# Editing a nanobody against a DUF600 family protein

The target is a DUF600 family protein from an unclassified Agarivorans, possibly a single domain of it: MDQNSVELLQKIFEIIDSDLSSKGFDYLRFEYSCLRWDGLGMKECSLTFHDDEGLHEDCSIEDHKIHFLFDDLHREMKDRGEDWKSCFIIFEQGKVKTRFGYEENPPPW

The starting binder is a 121-residue nanobody (VHH): QVQLVESGGGLVQAGGSLRLSCAASGFTFNLYTMRWYRQAPGKEREWVAAISYLDDDTYYADSVKGRFTISRDNAKNTVYLQMNSLKPEDTAVYYCNVLRFTFDGPVGSYWGQGTQVTVSA

Modelled complex:
Amino acid sequence: MDQNSVELLQKIFEIIDSDLSSKGFDYLRFEYSCLRWDGLGMKECSLTFHDDEGLHEDCSIEDHKIHFLFDDLHREMKDRGEDWKSCFIIFEQGKVKTRFGYEENPPPW
Amino acid sequence: QVQLVESGGGLVQAGGSLRLSCAASGFTFNLYTMRWYRQAPGKEREWVAAISYLDDDTYYADSVKGRFTISRDNAKNTVYLQMNSLKPEDTAVYYCNVLRFTFDGPVGSYWGQGTQVTVSA
């Protein structure tokens, strides 16, 4: 993965971490998803995380700049031939993983 | 390697102010979010504030919003925490922290040795 995309992922991770931390969550694991429907002009992002109180699903990030960062990430990668339709950022056990899907997503409804 | 050195702690009366500094070295400072944590005796370390390398993006724990201001000077590789309207509840060792992100790999967390802040009633 190119250096510009790595820096964008770093920015995205830091926004997620800061949002959860500002709300007082000491998370053990999170998964952030960004699903794109470019033919519909739609994007759907959601956060799921786990802490000592349990699982928290369908959470949102207050800092909406994260959406623009994902758009920048998609543009950077698409310019290099990687036109992903889904992106997952997973933090678990002190590790971060990213996963990209290239198949069209099911309709959001 | 990564080094973080906090300074500026001390004893202050409630309602007073202190400015903490954290000098950083061993990494490309302006590409990383810098964070402040604190730990009171017998308690778990808690997050206080963060400043993103996206310039002017700052985040705060609810308990310090409006009283504390995080800032950075990329030319000096230094992050600051301006603490105003201090309360006895702010008494803690304050730590500066950076997360080192590696794509599809481990996230390293690096801490300074801390600086003591004591707020008397």

The site centers on a helical stretch of the target from Val6 to Ser22, which mixes hydrophobic Leu9 and Phe13 with polar Gln10 and charged Lys11, Glu14 and Asp17. It also takes in Asp63, Lys65, the loop residue Gly94, and the strand residues Phe91 and Lys95 to Thr98.

Every structure and binding effect described here is computed rather than measured. Numbering is sequential along each chain and follows no antibody scheme. Each mutant is built on the current lead, meaning the best design so far, and compared with it.

## 1. Tyr53Ser and Gly105Leu

Tyr53Ser with Gly105Leu compromises predicted affinity for the target. The binder loses an aromatic ring in CDR2 and a flexible glycine in CDR3. Neither the start nor this mutant can be placed reliably on the target, so contacts cannot explain the drop.

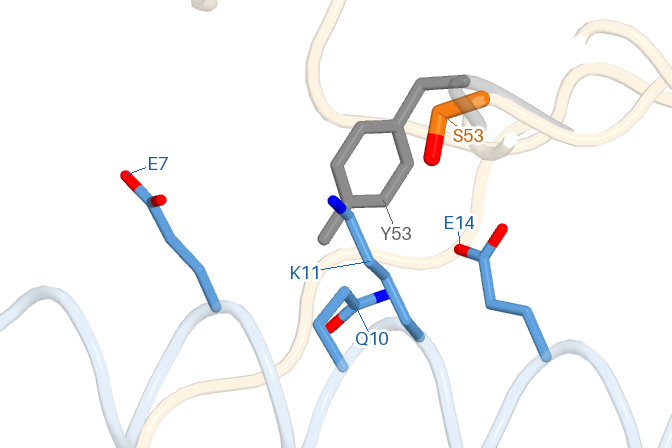
Binder edit Tyr53Ser, with the old side chain in gray, the new one in orange, and target Glu7, Gln10, Lys11 and Glu14 in blue. The close-ups each come from a single predicted structure, whose polar contacts are dashed; the text goes by what most predictions agree on, which may be fewer bonds.

## 2. Tyr53Ser and Phe103Leu

With Tyr53Ser and Phe103Leu, the nanobody is predicted to rank below the current lead. CDR2 and CDR3 each give up an aromatic ring, which may leave less surface to bury, but the binding mode remains uncertain.

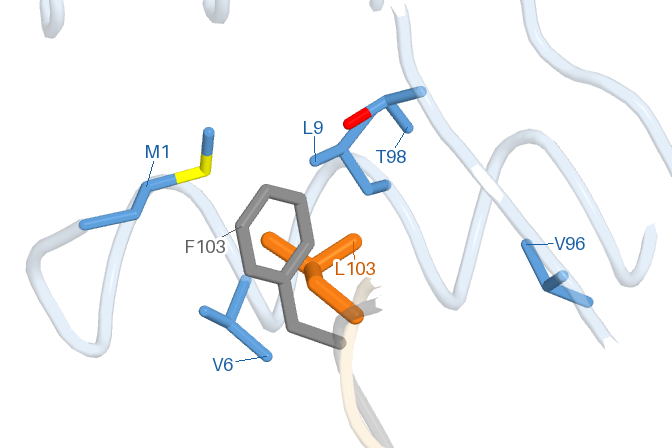
Binder edit Phe103Leu near target Met1, Val6, Leu9, Val96 and Thr98.

## 3. Tyr53Ser and Thr102Glu

Here's what Tyr53Ser plus Thr102Glu does to this binder: it lowers computed affinity. Again there is no dependable geometry to interpret. All three pairs containing Tyr53Ser fare worse than the start, though none tests it alone.

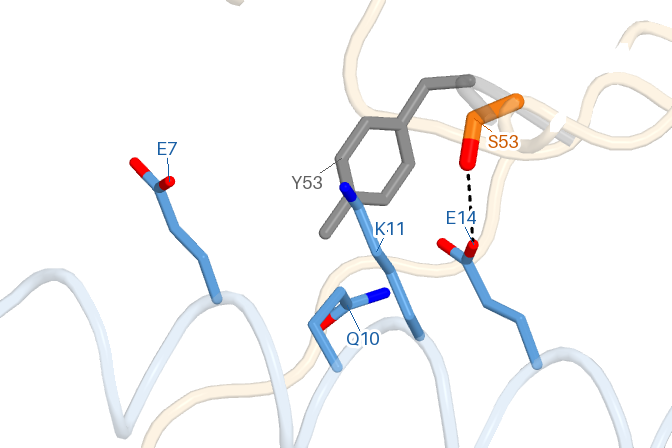
Binder edit Tyr53Ser beside target Glu7, Gln10, Lys11 and Glu14.

## 4. Thr102Glu

For the Thr102Glu mutant, predicted affinity declines. Extra negative charge in CDR3 might suit this acid-rich target poorly, but without a settled pose that is only a guess.

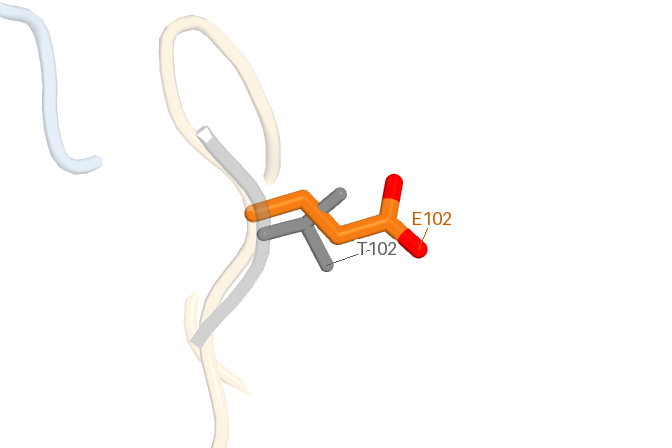
Binder edit Thr102Glu, with no target residue close enough to draw.

## 5. Phe103Leu

Consider Phe103Leu alone. Relative to the current lead, still the starting design, modelled affinity is lowered. This CDR3 side chain stays hydrophobic but shrinks, and the complex is too uncertain to show why that hurts.

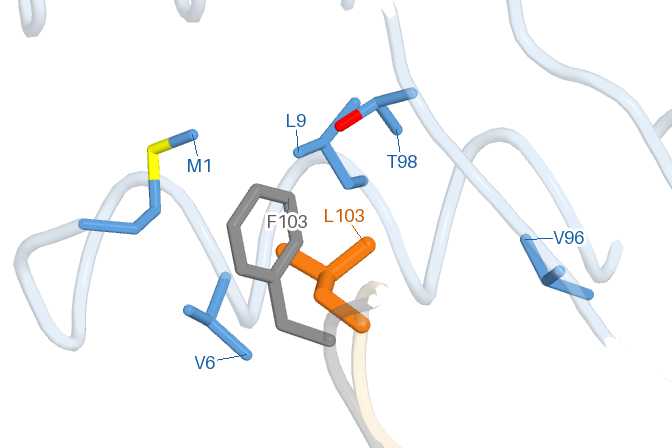
Binder edit Phe103Leu among target Met1, Val6, Leu9, Val96 and Thr98.

## 6. Thr33Leu and Phe103Leu

Thr33Leu with Phe103Leu boosts predicted affinity, and the binder now takes up a well-defined position. Its Leu33 in CDR1 rests against target Glu14, while its Leu103 nestles against target Met1, Leu9 and Thr98.

Only Thr33Leu separates this mutant from the previous one, so it makes the difference in this background, perhaps by covering the nonpolar stem of the glutamate. Whether Phe103Leu helps alongside it is untested. Both edits carry forward in the current lead.

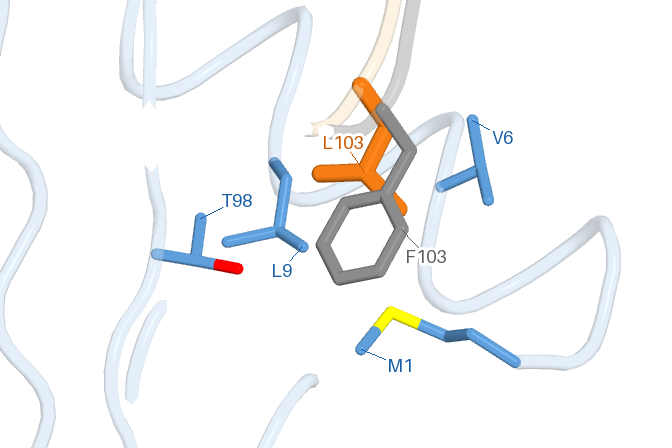
Binder edit Phe103Leu with target Met1, Val6, Leu9 and Thr98.

## 7. Asp57Asn

With Asp57Asn, the binder is expected to rank far below the current lead. Asp57 in CDR2 forms salt bridges with target Lys11 and Lys65, although it also sits near the like-charged target Asp63. Asparagine keeps the size but drops the charge, and the pose becomes unreliable. Attraction to the lysines seems to outweigh any repulsion from the neighboring acid.

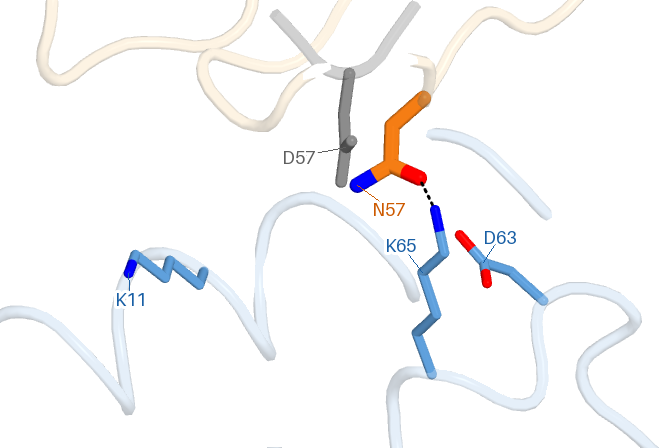
Binder edit Asp57Asn near target Lys11, Asp63 and Lys65.

## 8. Val107Ser

Here's what Val107Ser does: it sharply lowers predicted affinity. Val107 in CDR3 sits against target Phe13, Phe91 and Val96, and its backbone hydrogen-bonds to that of target Gly94. The serine mutant has no convincing placement. Serine could in principle make the same backbone bond, so lost hydrophobic packing is the likelier cause.

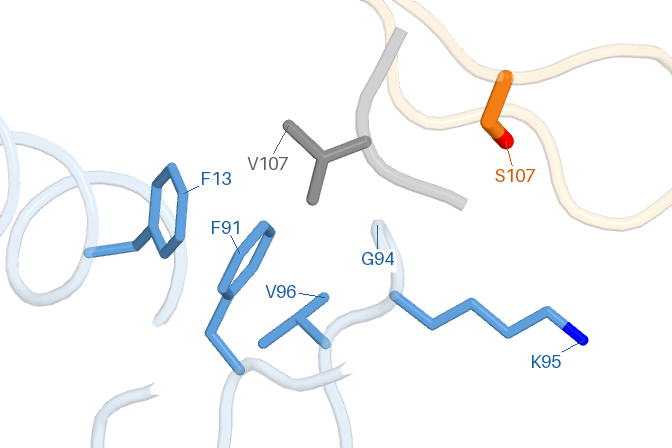
Binder edit Val107Ser, laid onto the earlier design's pose, with target Phe13, Phe91, Gly94 and Val96.

## 9. Tyr59Val and Gly105Ser

For the mutant carrying Tyr59Val and Gly105Ser, computed affinity declines steeply, and no clear binding mode survives. Tyr59 in CDR2 hydrogen-bonds to target Lys11 and leans on target Ser18, while Gly105 in CDR3 pairs backbone to backbone with target Val96. Valine lacks tyrosine's reach and hydroxyl, and serine may disfavor a backbone shape that glycine allows. Either edit, or both, could be responsible.

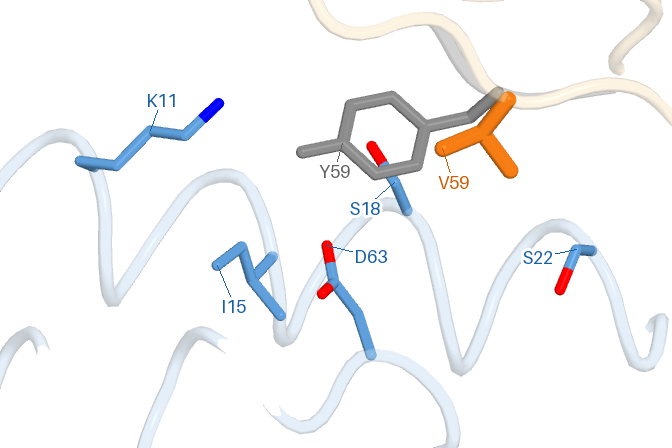
Binder edit Tyr59Val, laid onto the earlier design's pose, with target Lys11, Ile15 and Ser18.

## 10. Tyr59Leu

Consider Tyr59Leu. Against the current lead, predicted affinity is greatly lowered. This edit isolates binder position 59, where tyrosine's contacts with target Lys11 and Ser18 give way to an uncertain interface. Hydrophobic bulk is apparently insufficient, which points to a need for the hydroxyl, the ring or both.

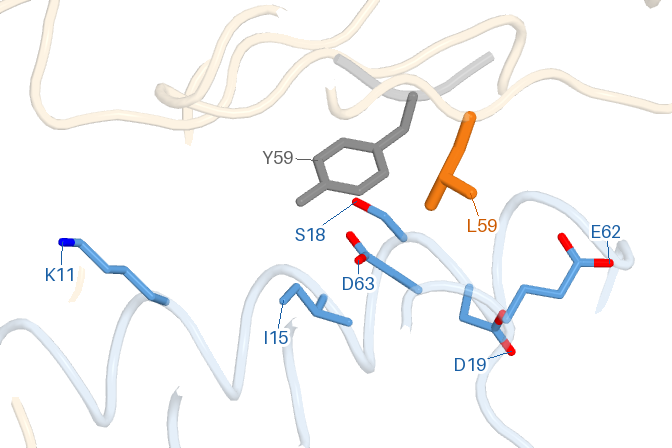
Binder edit Tyr59Leu near target Lys11, Ile15, Ser18 and Asp63.

## 11. Leu31Trp and Tyr59Asn

Leu31Trp with Tyr59Asn severely compromises modelled affinity and leaves the pose in doubt. Leu31 in CDR1 lies against target Glu7 and Gln10, hydrogen-bonding to the latter through its backbone. Tryptophan may crowd that spot, while asparagine at binder position 59 is probably too short to reach target Lys11 as tyrosine does. The two effects cannot be separated here.

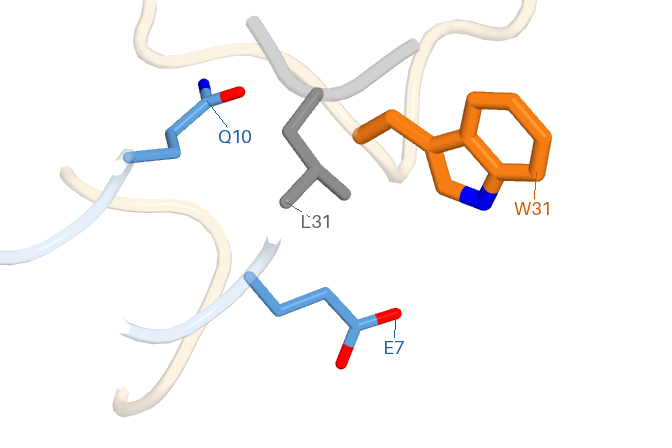
Binder edit Leu31Trp, laid onto the earlier design's pose, with target Glu7 and Gln10.

## 12. Leu99Ser

With Leu99Ser, the binder is predicted to fall far below the current lead. Leu99 in CDR3 presses against target Phe13, whereas the serine version finds no trustworthy fit. As at binder position 107, a small polar group seems a poor partner for this aromatic ring.

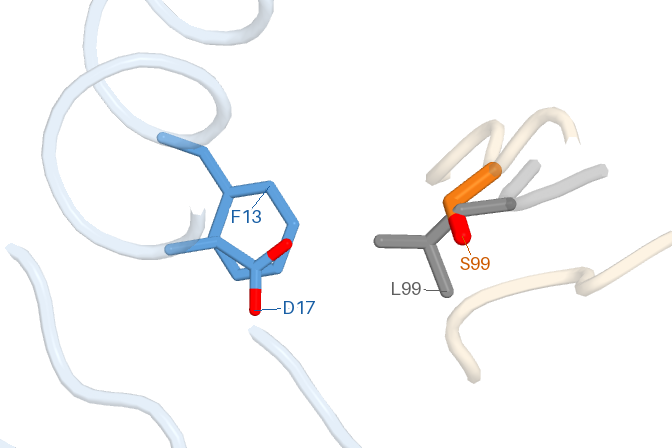
Binder edit Leu99Ser beside target Phe13 and Asp17.

## 13. Tyr32Asn

Here's what Tyr32Asn does to this binder: it raises predicted affinity by a large margin. Both the old and new CDR1 side chains only graze target Gln10 and Glu14, so their own contacts do not explain the gain.

The shifts are elsewhere. Binder Leu54 trades packing against target Glu7 for Glu14, and binder Asp55 comes near that same Glu14 despite their like charges. Binder Leu103 loses contact with target Met1, and binder Val107 with target Phe13. Removing the bulky ring may let the loops settle better overall. Tyr32Asn joins the current lead.

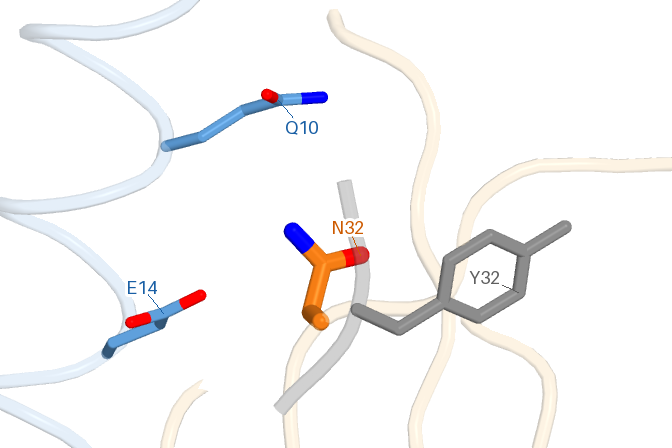
Binder edit Tyr32Asn near target Gln10 and Glu14.

## 14. Arg100Lys and Phe101Leu

For the mutant with Arg100Lys and Phe101Leu, computed affinity improves. Neither arginine nor lysine at CDR3 position 100 makes a lasting target contact. Next door, Leu101 keeps phenylalanine's packing against target Gln10 and Phe13, adds target Val96, and gains a backbone hydrogen bond to Gln10.

That suggests leucine fits better between helix and strand, although neither edit is tested alone. Both pass into the current lead.

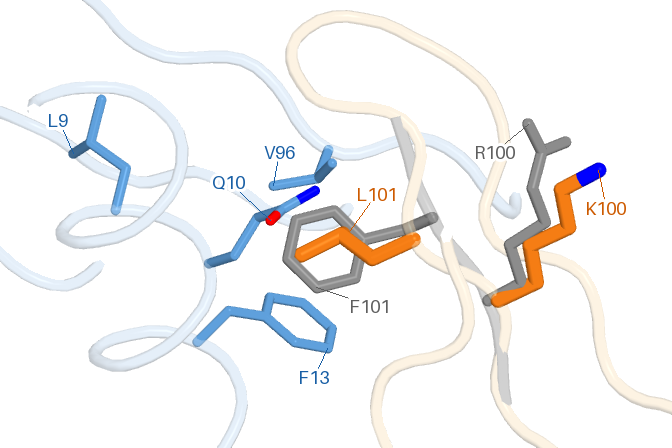
Binder edits Phe101Leu and Arg100Lys with target Leu9, Gln10, Phe13 and Val96.

## 15. Leu99Phe

Consider Leu99Phe. Relative to the current lead, expected affinity is much lower. The new ring still touches target Phe13, as leucine does, but binder Leu54 comes away from target Gln10 and Glu14, and binder Asp104 loses a hydrogen bond to target Thr98. The larger side chain may act as a wedge, keeping its own contact while disturbing others.

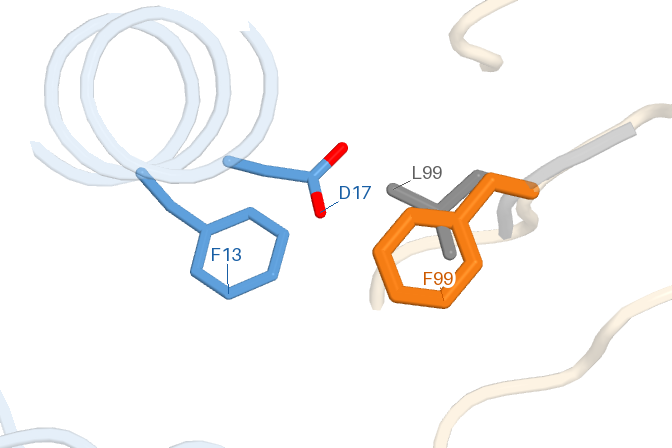
Binder edit Leu99Phe beside target Phe13 and Asp17.

## 16. Tyr59His and Pro106Phe

Tyr59His with Pro106Phe heavily compromises predicted affinity, and the binder's placement becomes unclear. Histidine is aromatic and polar but may not reproduce tyrosine's contacts with target Lys11 and Ser18. Binder Pro106 only brushes target Gly94 and Lys95, yet its rigidity may shape CDR3 for backbone pairing. Neither edit can be singled out.

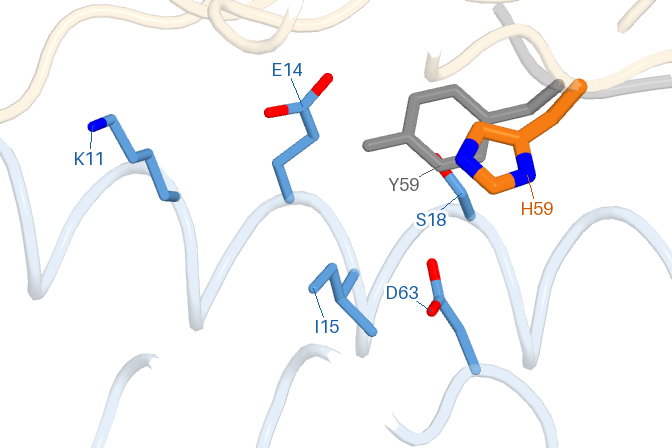
Binder edit Tyr59His near target Lys11, Glu14, Ile15 and Ser18.

## The final design and what the target wants

The best design overall is mutant 14, carrying Tyr32Asn, Thr33Leu, Arg100Lys, Phe101Leu and Phe103Leu. It is predicted to bind far better than the start, with a confidently modelled interface.

Its sequence is: QVQLVESGGGLVQAGGSLRLSCAASGFTFNLNLMRWYRQAPGKEREWVAAISYLDDDTYYADSVKGRFTISRDNAKNTVYLQMNSLKPEDTAVYYCNVLKLTLDGPVGSYWGQGTQVTVSA

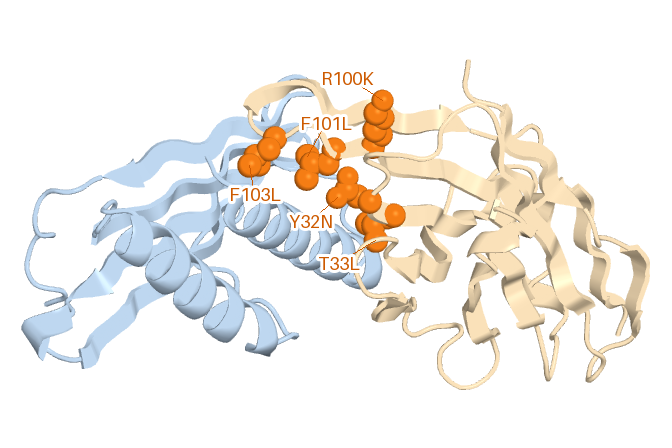
The final complex, with the target in pale blue, the binder in pale orange, and side chains that differ from the start as orange spheres.

Between the target's helix and strands, the predictions favor medium-sized aliphatic side chains in CDR3. Binder Leu99 and Leu101 cover target Phe13, Leu103 meets target Val6 and Leu9, and Val107 meets target Phe91 and Val96. The binder backbone at Asp104, Gly105 and Val107 adds hydrogen bonds to target Val96 or Gly94, so the loop's shape is probably worth preserving.

Along the charged part of the site, they favor a negative charge at binder position 57 for target Lys11 and Lys65, and tyrosine at 59 for target Lys11 and Ser18. In CDR1 they favor compact, polar Asn32 beside hydrophobic Leu33. Both touch target Glu14 in the final model, where binder Asn32 and Ser52 also hydrogen-bond to it. Other contacts are untested by edits, including salt bridges from binder Arg35 to target Asp17 and binder Asp55 to target Lys11, and framework Trp47 against target Ser21 and Ser22.

The predictions argue against neutralizing binder Asp57, putting serine at 99 or 107, or enlarging Leu99 to phenylalanine. Every mutant replacing binder Tyr59 also fares far worse, though only leucine is tested there alone.